Designing a nanobody against an Enterococcus ribosomal-protein-alanine acetyltransferase

The target, ribosomal-protein-alanine acetyltransferase from Enterococcus: MKIKTLTDYPDQEALARQLEELVETAFTEGVSWNYQAFISDFHSQFARYFLLEEDGNIIGLVNGHQLFDEFELFLLAIHPDFRKKGLATCLFQSMEDQLQRQKVQQILLEVRASNQRALKLYEQFSFERYHIRKNYYEQPVEDAWLLRKRVKEQTHG

The starting nanobody binder, numbered sequentially like the target: QVQLVESGGGLVQAGGSLKVSCAASGRNASKFFFAWFRQAPGKEREFVSGISVDEKINYADSVKGRFTISRDNTKNTVSLQMDSLKPEDTAVYYCAAKSRRPRREGQPLVDDYWGQGTQVTVSS

Folding the sequences together gives this model.
Amino acid sequence: MKIKTLTDYPDQEALARQLEELVETAFTEGVSWNYQAFISDFHSQFARYFLLEEDGNIIGLVNGHQLFDEFELFLLAIHPDFRKKGLATCLFQSMEDQLQRQKVQQILLEVRASNQRALKLYEQFSFERYHIRKNYYEQPVEDAWLLRKRVKEQTHG
Amino acid sequence: QVQLVESGGGLVQAGGSLKVSCAASGRNASKFFFAWFRQAPGKEREFVSGISVDEKINYADSVKGRFTISRDNTKNTVSLQMDSLKPEDTAVYYCAAKSRRPRREGQPLVDDYWGQGTQVTVSS
């Protein structure tokens, strides 16, 4: 599996357009990451992007912000035509391996309480709920579940 | 909204010491991750040191053992004590802050805050 990052894409405007299309296709409702949001986030010194490419097209994204030993995960998206092939698992594991090498100790995220597919996936990644923000999301009003995962350190005797 | 103002930069001889400080205002700074970055002429901005909300500290390898970051939440300041300075430490030093608050679904926010920078010059 070849995971690419922002430095593999010198044309950031083209990348932001592809990412906007990916998230619009992957999330039919409730996502407002648009072109400008990606462009603005590319300029953050804390932003990290992990991308899957197939024949020149971005088909998978996980992004977030690294704050020293913590990573805040924002989006995990796989193009619908490429789902059910284990790509989300591969992308997440590749991201976690890179974060481990950078000494990240925890991954944090937030998710709608009703998002059963995401919750099952995050449970498989050993995320646990540590907090609930009541009525945090809108349209519809819904609780956010705040999840965290410890990034295991490599050990040997 | 957080406003960051650096101070304490200056000219110092190699082997000397200098302390730079970052004053945060506008919001409760105890809920922020703070970091120092530096940028030498013609080079990209690089991470120097950071201190988390939980007081976890990280240093770039090039400054470990010489620099010490600290935070005073009652004064809303973050300081970087720089000892055993070398000419290659010459740079503009920037204070940065970032909130760890959970983000609303679909609302990507640029929440990095930066100061104006303070010049540190280390002469041979």

Every structure and binding effect described here is a computer prediction, not a measurement.

1. The first trial changes binder proline 102 to arginine and glutamine 107 to serine, both in the CDR3 loop. Pro102 rests against target Arg133, and Gln107 grazes target Ser32. Is the result a better, worse or equivalent binder? Better, the prediction says, so it becomes the parent sequence, the best so far and the base for further replacements. Arg102 brushes target Tyr136, Ser107 brushes target Ser32 and Ala37, and binder Glu105 stops packing on target Arg112. These faint contacts do not explain the gain.

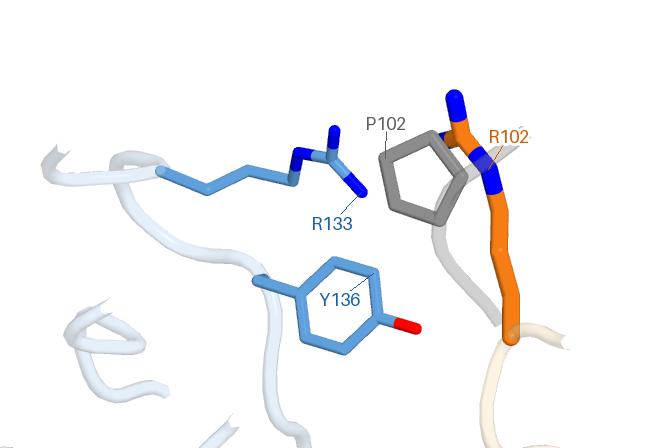
Proline 102 to arginine near target Arg133 and Tyr136, with the old binder laid onto the new pose, the old side chain gray, the new one orange and target residues blue. Only one of the repeated predictions is pictured each time, with dashes for its possible hydrogen bonds; only those that persist from model to model count as bonds in the text.

2. Binder Arg100 forms a salt bridge with target Glu70, and the backbone of Arg103 hydrogen-bonds to target Tyr136. Is binding better after changing arginine 100 to lysine and arginine 103 to phenylalanine? No, it is predicted to be worse, and the parent sequence stays. Phe103 keeps the backbone bond, but Lys100 loses the bridge and only skims target Glu72. Positive charge alone may not be enough at 100, though either replacement could be responsible.

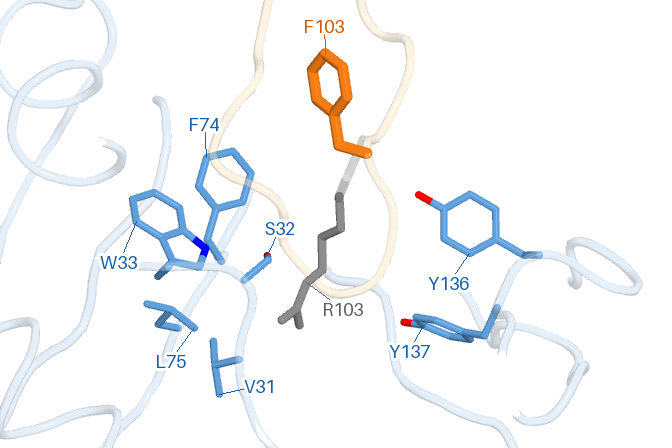
Arginine 103 to phenylalanine, with target Trp33, Phe74, Tyr136 and Tyr137.

3. This trial changes binder arginine 102, which grazes target Tyr136, to glutamate, and arginine 104, now without a steady contact, to glutamine. Would a colleague be right to expect weaker binding? Yes, it is predicted to be far weaker, and the variant is dropped. It has no reliable placement on the target. A likely reason is that CDR3 becomes much less positive beside a surface rich in glutamates.

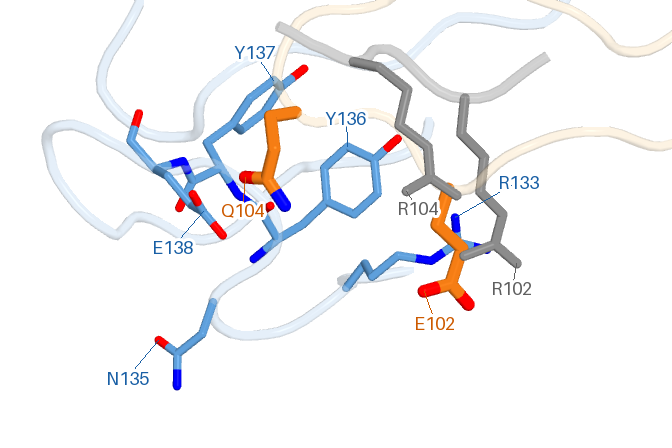
Arginine 102 to glutamate and arginine 104 to glutamine, laid onto the parent's pose near target Arg133, Tyr136 and Glu138.

4. Binder Arg100 pairs with target Glu70, while Arg101 lies against target Phe74. How does changing arginine 100 to threonine and arginine 101 to leucine rate: better, worse or equivalent? Worse in the prediction, so the parent sequence stands. The variant's position is uncertain, but neither new side chain can form a salt bridge, which plausibly matters here.

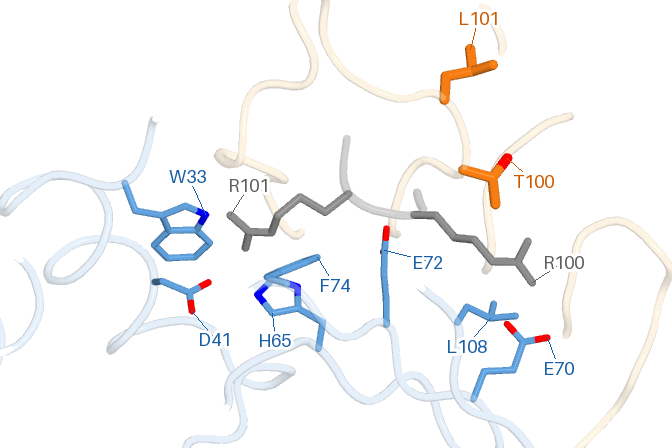
Arginine 100 to threonine and arginine 101 to leucine, laid onto the parent's pose near target Glu70, Glu72 and Phe74.

5. In the binder's CDR1, Phe33 packs against target Leu67 and Phe68. In CDR3, Lys98 lies along target Phe46, His65 and Leu67, hydrogen-bonding to the histidine. Does changing phenylalanine 33 to lysine and lysine 98 to tyrosine improve binding? No, predicted binding is far worse, and the pair is discarded. No dependable pose emerges. Putting a charge against the greasy patch at Leu67 and Phe68 may be costly, but this trial cannot separate the replacements.

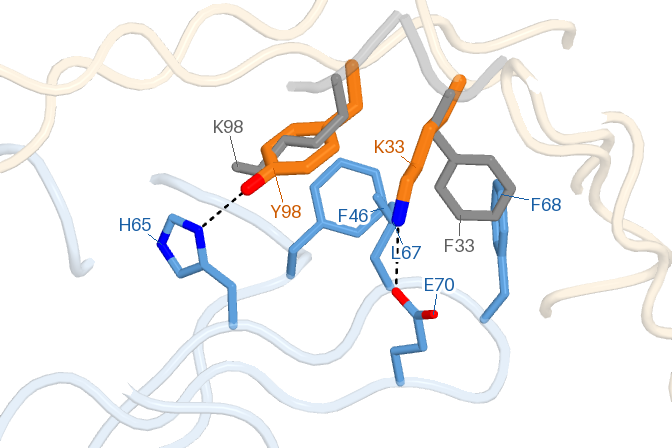
Phenylalanine 33 to lysine and lysine 98 to tyrosine, with target Phe46, His65, Leu67 and Phe68.

6. Next, binder lysine 56 changes to tyrosine and arginine 101 to asparagine. Lys56, in CDR2, forms a salt bridge with target Asp69, and Arg101 rests on target Phe74. Is it true that this variant binds more poorly than the parent sequence? By the prediction, yes, and it is set aside. Its placement is unclear, but both replacements remove positive charge near acidic target residues, which may explain the decline.

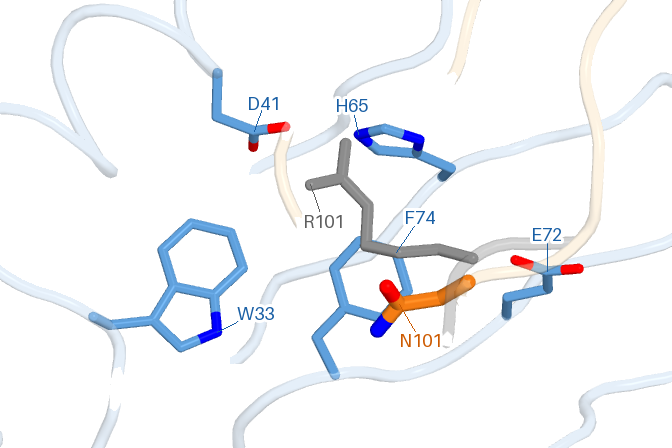
Arginine 101 to asparagine, with target Trp33, Glu72 and Phe74.

7. Binder Asn58, in CDR2, touches target Phe68, while Leu109 has no lasting contact. Consider asparagine 58 to tyrosine with leucine 109 to tyrosine: better, worse or the same? The prediction is better, and this becomes the parent sequence. Tyr58 packs against target Phe68 and Asp69 and hydrogen-bonds to the aspartate, while Tyr109 makes no steady contact. A ring tipped with a hydroxyl seems suited to this aromatic and acidic pair, although its effect is not isolated.

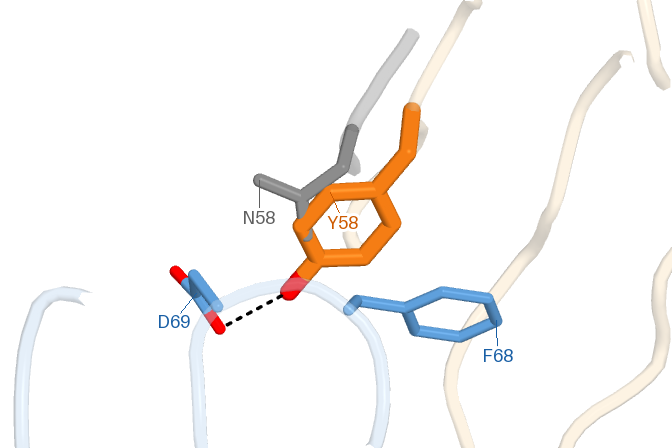
Asparagine 58 to tyrosine, with target Phe68 and Asp69.

8. Binder Arg103 leans on target Tyr136 and bonds to it through the backbone, whereas Val110 has no steady partner. Is binding better with arginine 103 changed to proline and valine 110 to glycine? No, it is computed to be worse, and the parent sequence remains. Pro103 keeps the backbone bond and takes up packing on target Phe74, which binder Arg101 leaves. Gly110 finds no partner. Binder Arg102 gains a salt bridge to target Glu72 and binder Phe33 reaches target Phe46, so the contacts offer no clear explanation.

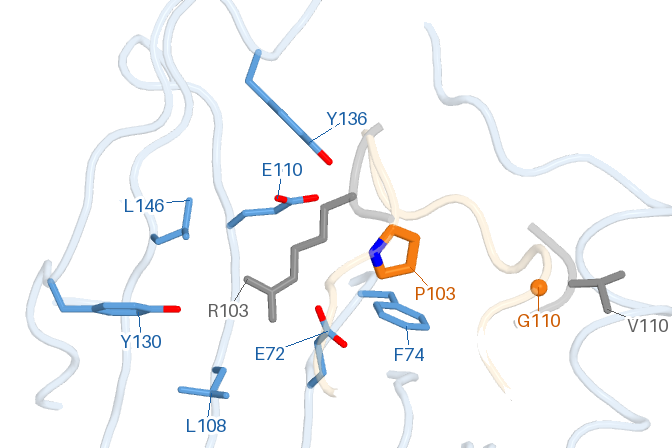
Arginine 103 to proline and valine 110 to glycine, with target Glu72, Phe74 and Tyr136.

9. Binder Lys98 still sits against target Phe46, His65 and Leu67. Glu105 forms a salt bridge with target Arg112 and a backbone hydrogen bond with target Ser32. Should we expect lysine 98 to asparagine with glutamate 105 to glutamine to weaken binding? Yes, greatly, according to the prediction, and neither is kept. The pose is unresolved. Asparagine may be too short to cover that patch, and glutamine lacks the charge for the bridge.

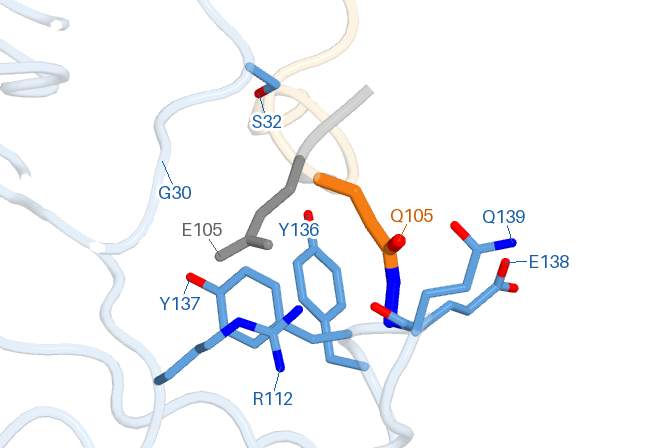
Glutamate 105 to glutamine, with target Ser32 and Arg112.

10. This trial changes binder isoleucine 51, which just reaches target Phe68 from CDR2, to glycine, and arginine 100, the partner of target Glu70, to histidine. Better, worse or equivalent? Far worse, as modelled, so the parent sequence holds. There is no trustworthy pose to inspect. Histidine is shorter than arginine and mostly neutral, and glycine may loosen the binder's own fold.

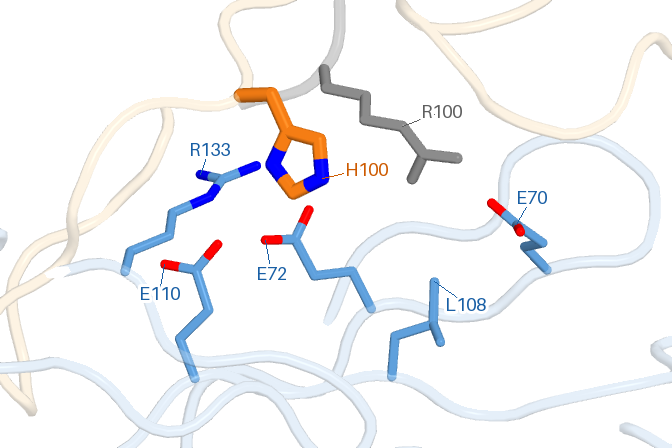
Arginine 100 to histidine, with target Glu70 and Glu72.

11. Binder lysine 98 to tyrosine now accompanies valine 110 to glycine. Lys98 contacts target Phe46, His65 and Leu67, and Val110 has no steady contact. Does this pairing bind better? Yes, in the prediction, and it becomes the parent sequence. Tyr98 preserves the lysine's packing and its hydrogen bond to His65, while Gly110 grazes target His65 and Phe74. The binder shifts: its Arg101 gains salt bridges to target Glu72 and Glu110, its Arg103 loses the backbone bond to target Tyr136, and its Pro108 leaves target Ala37. Each replacement fared poorly with a different partner, so perhaps those partners were at fault, or perhaps these two help CDR3 resettle only together.

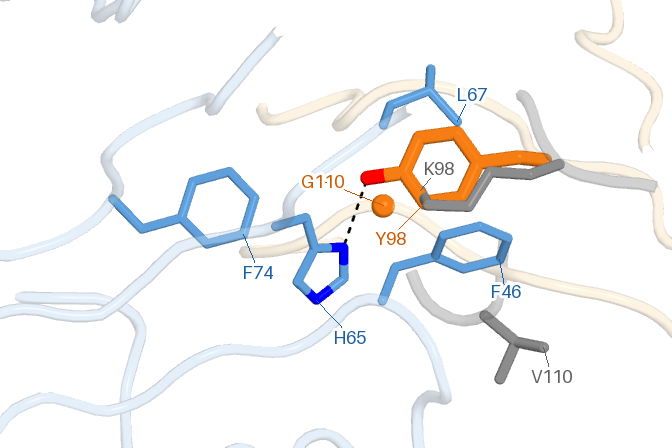
Lysine 98 to tyrosine and valine 110 to glycine, with target Phe46, His65, Leu67 and Phe74.

12. In the shifted pose, binder Tyr109 nestles among target Trp33, Ala37, Asp41, His65 and Phe74. Would a colleague be right that tyrosine 109 to histidine weakens binding? No, it is predicted to strengthen it, giving a new parent sequence. His109 packs against target Trp33, Ser40, Asp41 and Phe74, and hydrogen-bonds to Ser40 and the backbone of Ala37. Binder Arg101 stops packing on target Glu110, and binder Arg104 loses a bond to target Tyr136's backbone. This lone replacement earns the credit, probably because a smaller ring with polar nitrogens suits a partly aromatic, partly polar pocket.

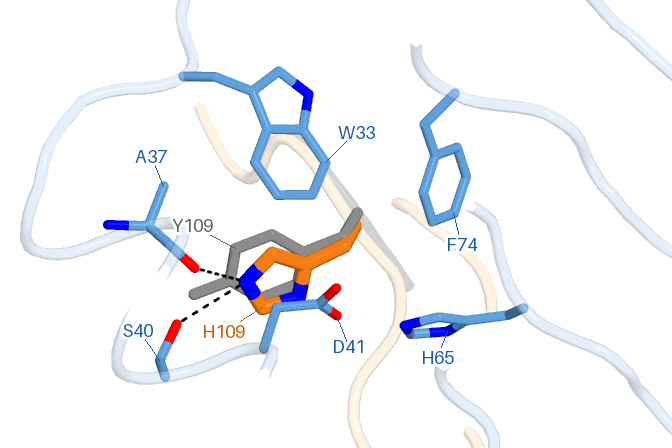
Tyrosine 109 to histidine, with target Trp33, Ala37, Ser40, Asp41 and Phe74.

13. Binder Arg100 pairs with target Glu70, and Arg101 pairs with target Glu72 and Glu110 while resting on Phe74. How would you rate arginine 100 to isoleucine with arginine 101 to isoleucine? Predicted binding is far worse, and the variant is dropped. The pose moves, Ile100 meets target Glu72 and Phe74, and Ile101 has no steady contact. Binder Arg102 takes over the bridges to Glu72 and Glu110 but comes near the like-charged target Arg133, while binder Arg103 loses target Glu110, Tyr136 and Tyr137. Hydrophobic packing appears a poor substitute for charge pairing here.

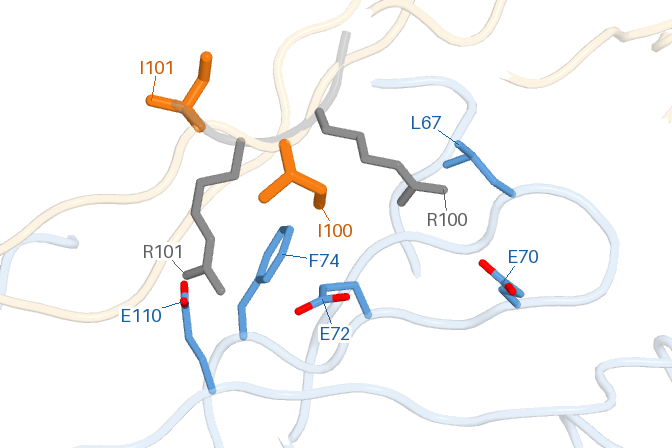
Arginines 100 and 101 to isoleucine, with target Glu70, Glu72, Phe74 and Glu110.

14. Is binding better after changing binder arginine 100, bridged to target Glu70, to glutamate, and glycine 110, which skims target His65 and Phe74, to threonine? No, it is computed to be far worse, so the parent sequence stays. Glu100 sits close to the like-charged target Glu72, the pose shifts, and binder Arg101 and Arg103 lose their salt bridges. Repulsion probably outweighs the new contacts, which include a backbone hydrogen bond from Thr110 to target Ser40.

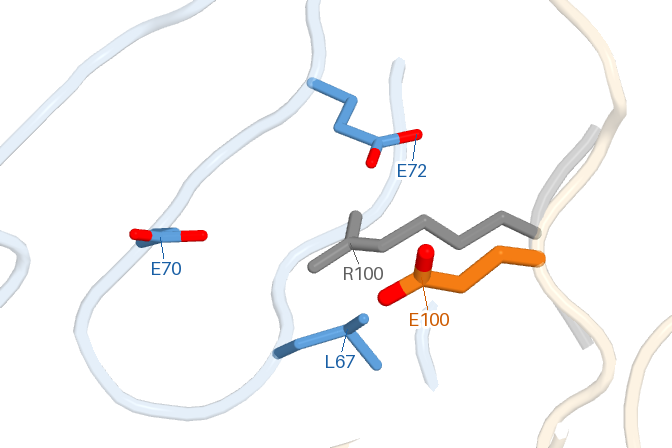
Arginine 100 to glutamate, with target Leu67, Glu70 and Glu72.

15. Here binder serine 52, in CDR2 and without a steady contact, changes to aspartate, and histidine 109, hydrogen-bonded to target Ala37 and Ser40, to tyrosine. Is it fair to expect poorer binding? Yes, the prediction agrees, and the pair is not kept. Asp52 finds no partner, and Tyr109 packs on target Trp33, Ala37 and Phe74 without those hydrogen bonds. Their loss is the likely cause, as trial 12 suggests, though the aspartate may contribute.

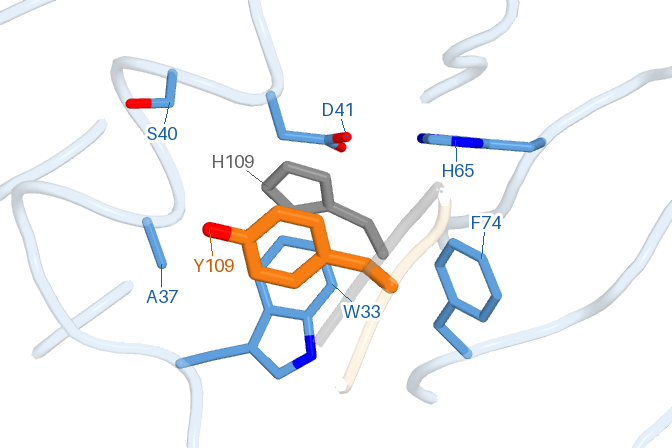
Histidine 109 to tyrosine, with target Trp33, Ala37, Ser40 and Phe74.

16. Binder Arg103 pairs with target Glu110 and lies against target Tyr136 and Tyr137, while His109 occupies the pocket by target Trp33 and Ser40. Is arginine 103 to tyrosine with histidine 109 to proline better, worse or equivalent? Far worse by prediction, leaving the parent sequence unchanged. The binder shifts, Tyr103 contacts target Glu72, Phe74 and Tyr136, and Pro109 packs on target Trp33, His65 and Phe74 without hydrogen bonding. Binder Glu105 gains contacts around target Arg112, but these apparently cannot offset the lost histidine bonds and the salt bridges lost at binder positions 101 and 103.

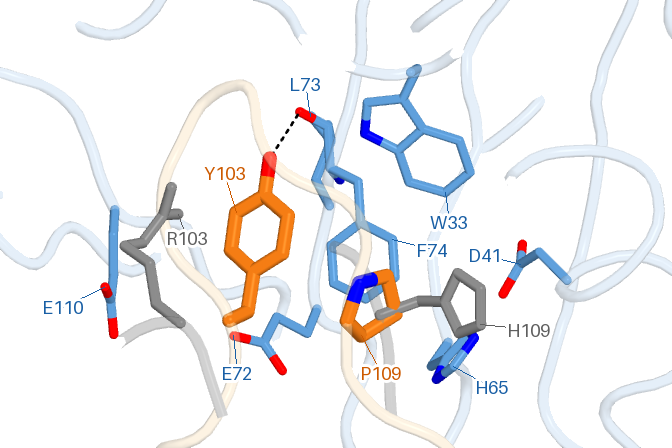
Arginine 103 to tyrosine and histidine 109 to proline, with target Trp33, His65, Glu72, Phe74 and Glu110.

17. Binder Tyr58 packs on target Phe68 and hydrogen-bonds to target Asp69, and Arg101 engages target Glu72, Phe74 and Glu110. Does tyrosine 58 to tryptophan with arginine 101 to glutamine improve binding? No, it is predicted to be far worse, and the variant is discarded. Trp58 keeps the packing but not the hydrogen bond, Gln101 has no steady contact, and binder His109 loses its bond to target Ser40. The missing polar links, especially the salt bridges, probably account for the drop.

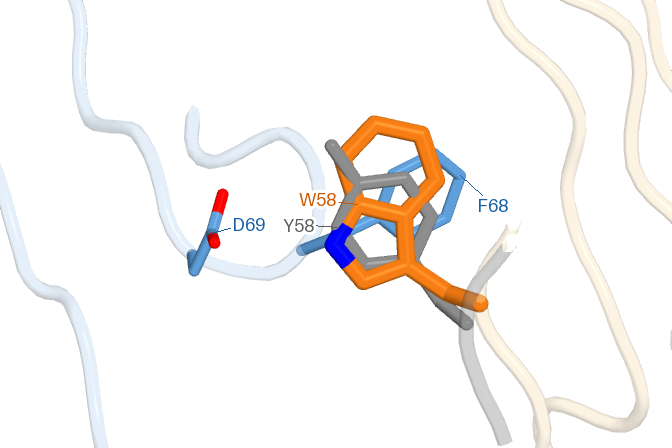
Tyrosine 58 to tryptophan, with target Phe68 and Asp69.

The best design overall comes from trial 12. It differs from the start at Tyr58, Tyr98, Arg102, Ser107, His109 and Gly110, and is predicted to bind far better, with a confidently modelled interface.

Its sequence: QVQLVESGGGLVQAGGSLKVSCAASGRNASKFFFAWFRQAPGKEREFVSGISVDEKIYYADSVKGRFTISRDNTKNTVSLQMDSLKPEDTAVYYCAAYSRRRRREGSPHGDDYWGQGTQVTVSS

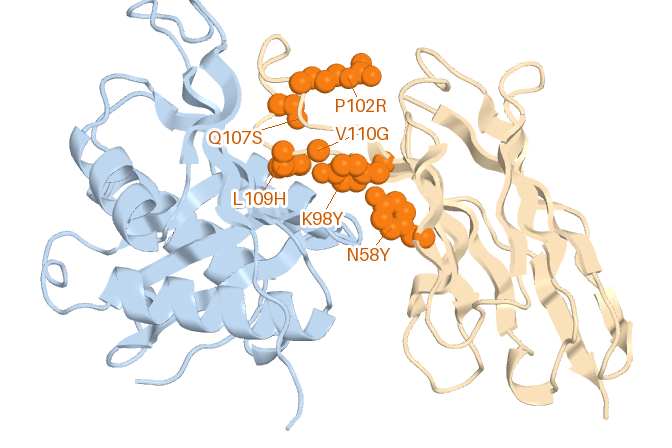
The final complex, with the target pale blue, the binder pale orange and side chains that differ from the start shown as orange spheres.

The predictions favor binder arginines at 100, 101 and 103, facing the target's acidic cluster of Glu70, Glu72 and Glu110. They favor histidine over tyrosine at binder position 109, where it packs on target Trp33 and Phe74 and hydrogen-bonds to target Ala37 and Ser40. At target Phe68 and Asp69, the favored design offers Tyr58 for packing and hydrogen bonding and Lys56 for charge. It covers the target patch of Phe46, His65 and Leu67 with aromatic Tyr98, Phe33 and Phe37, with Tyr98 helping only in a trial that also brought Gly110. Binder Asp112 and Trp114 line the edge at target Ser44 and Gln45.

The predictions argue against removing CDR3's arginines, placing acidic side chains near the target's glutamates, putting lysine at binder position 33, or giving up hydrogen bonds for packing alone. Most of these lessons rest on paired replacements, so the preference at 109 is the most directly supported.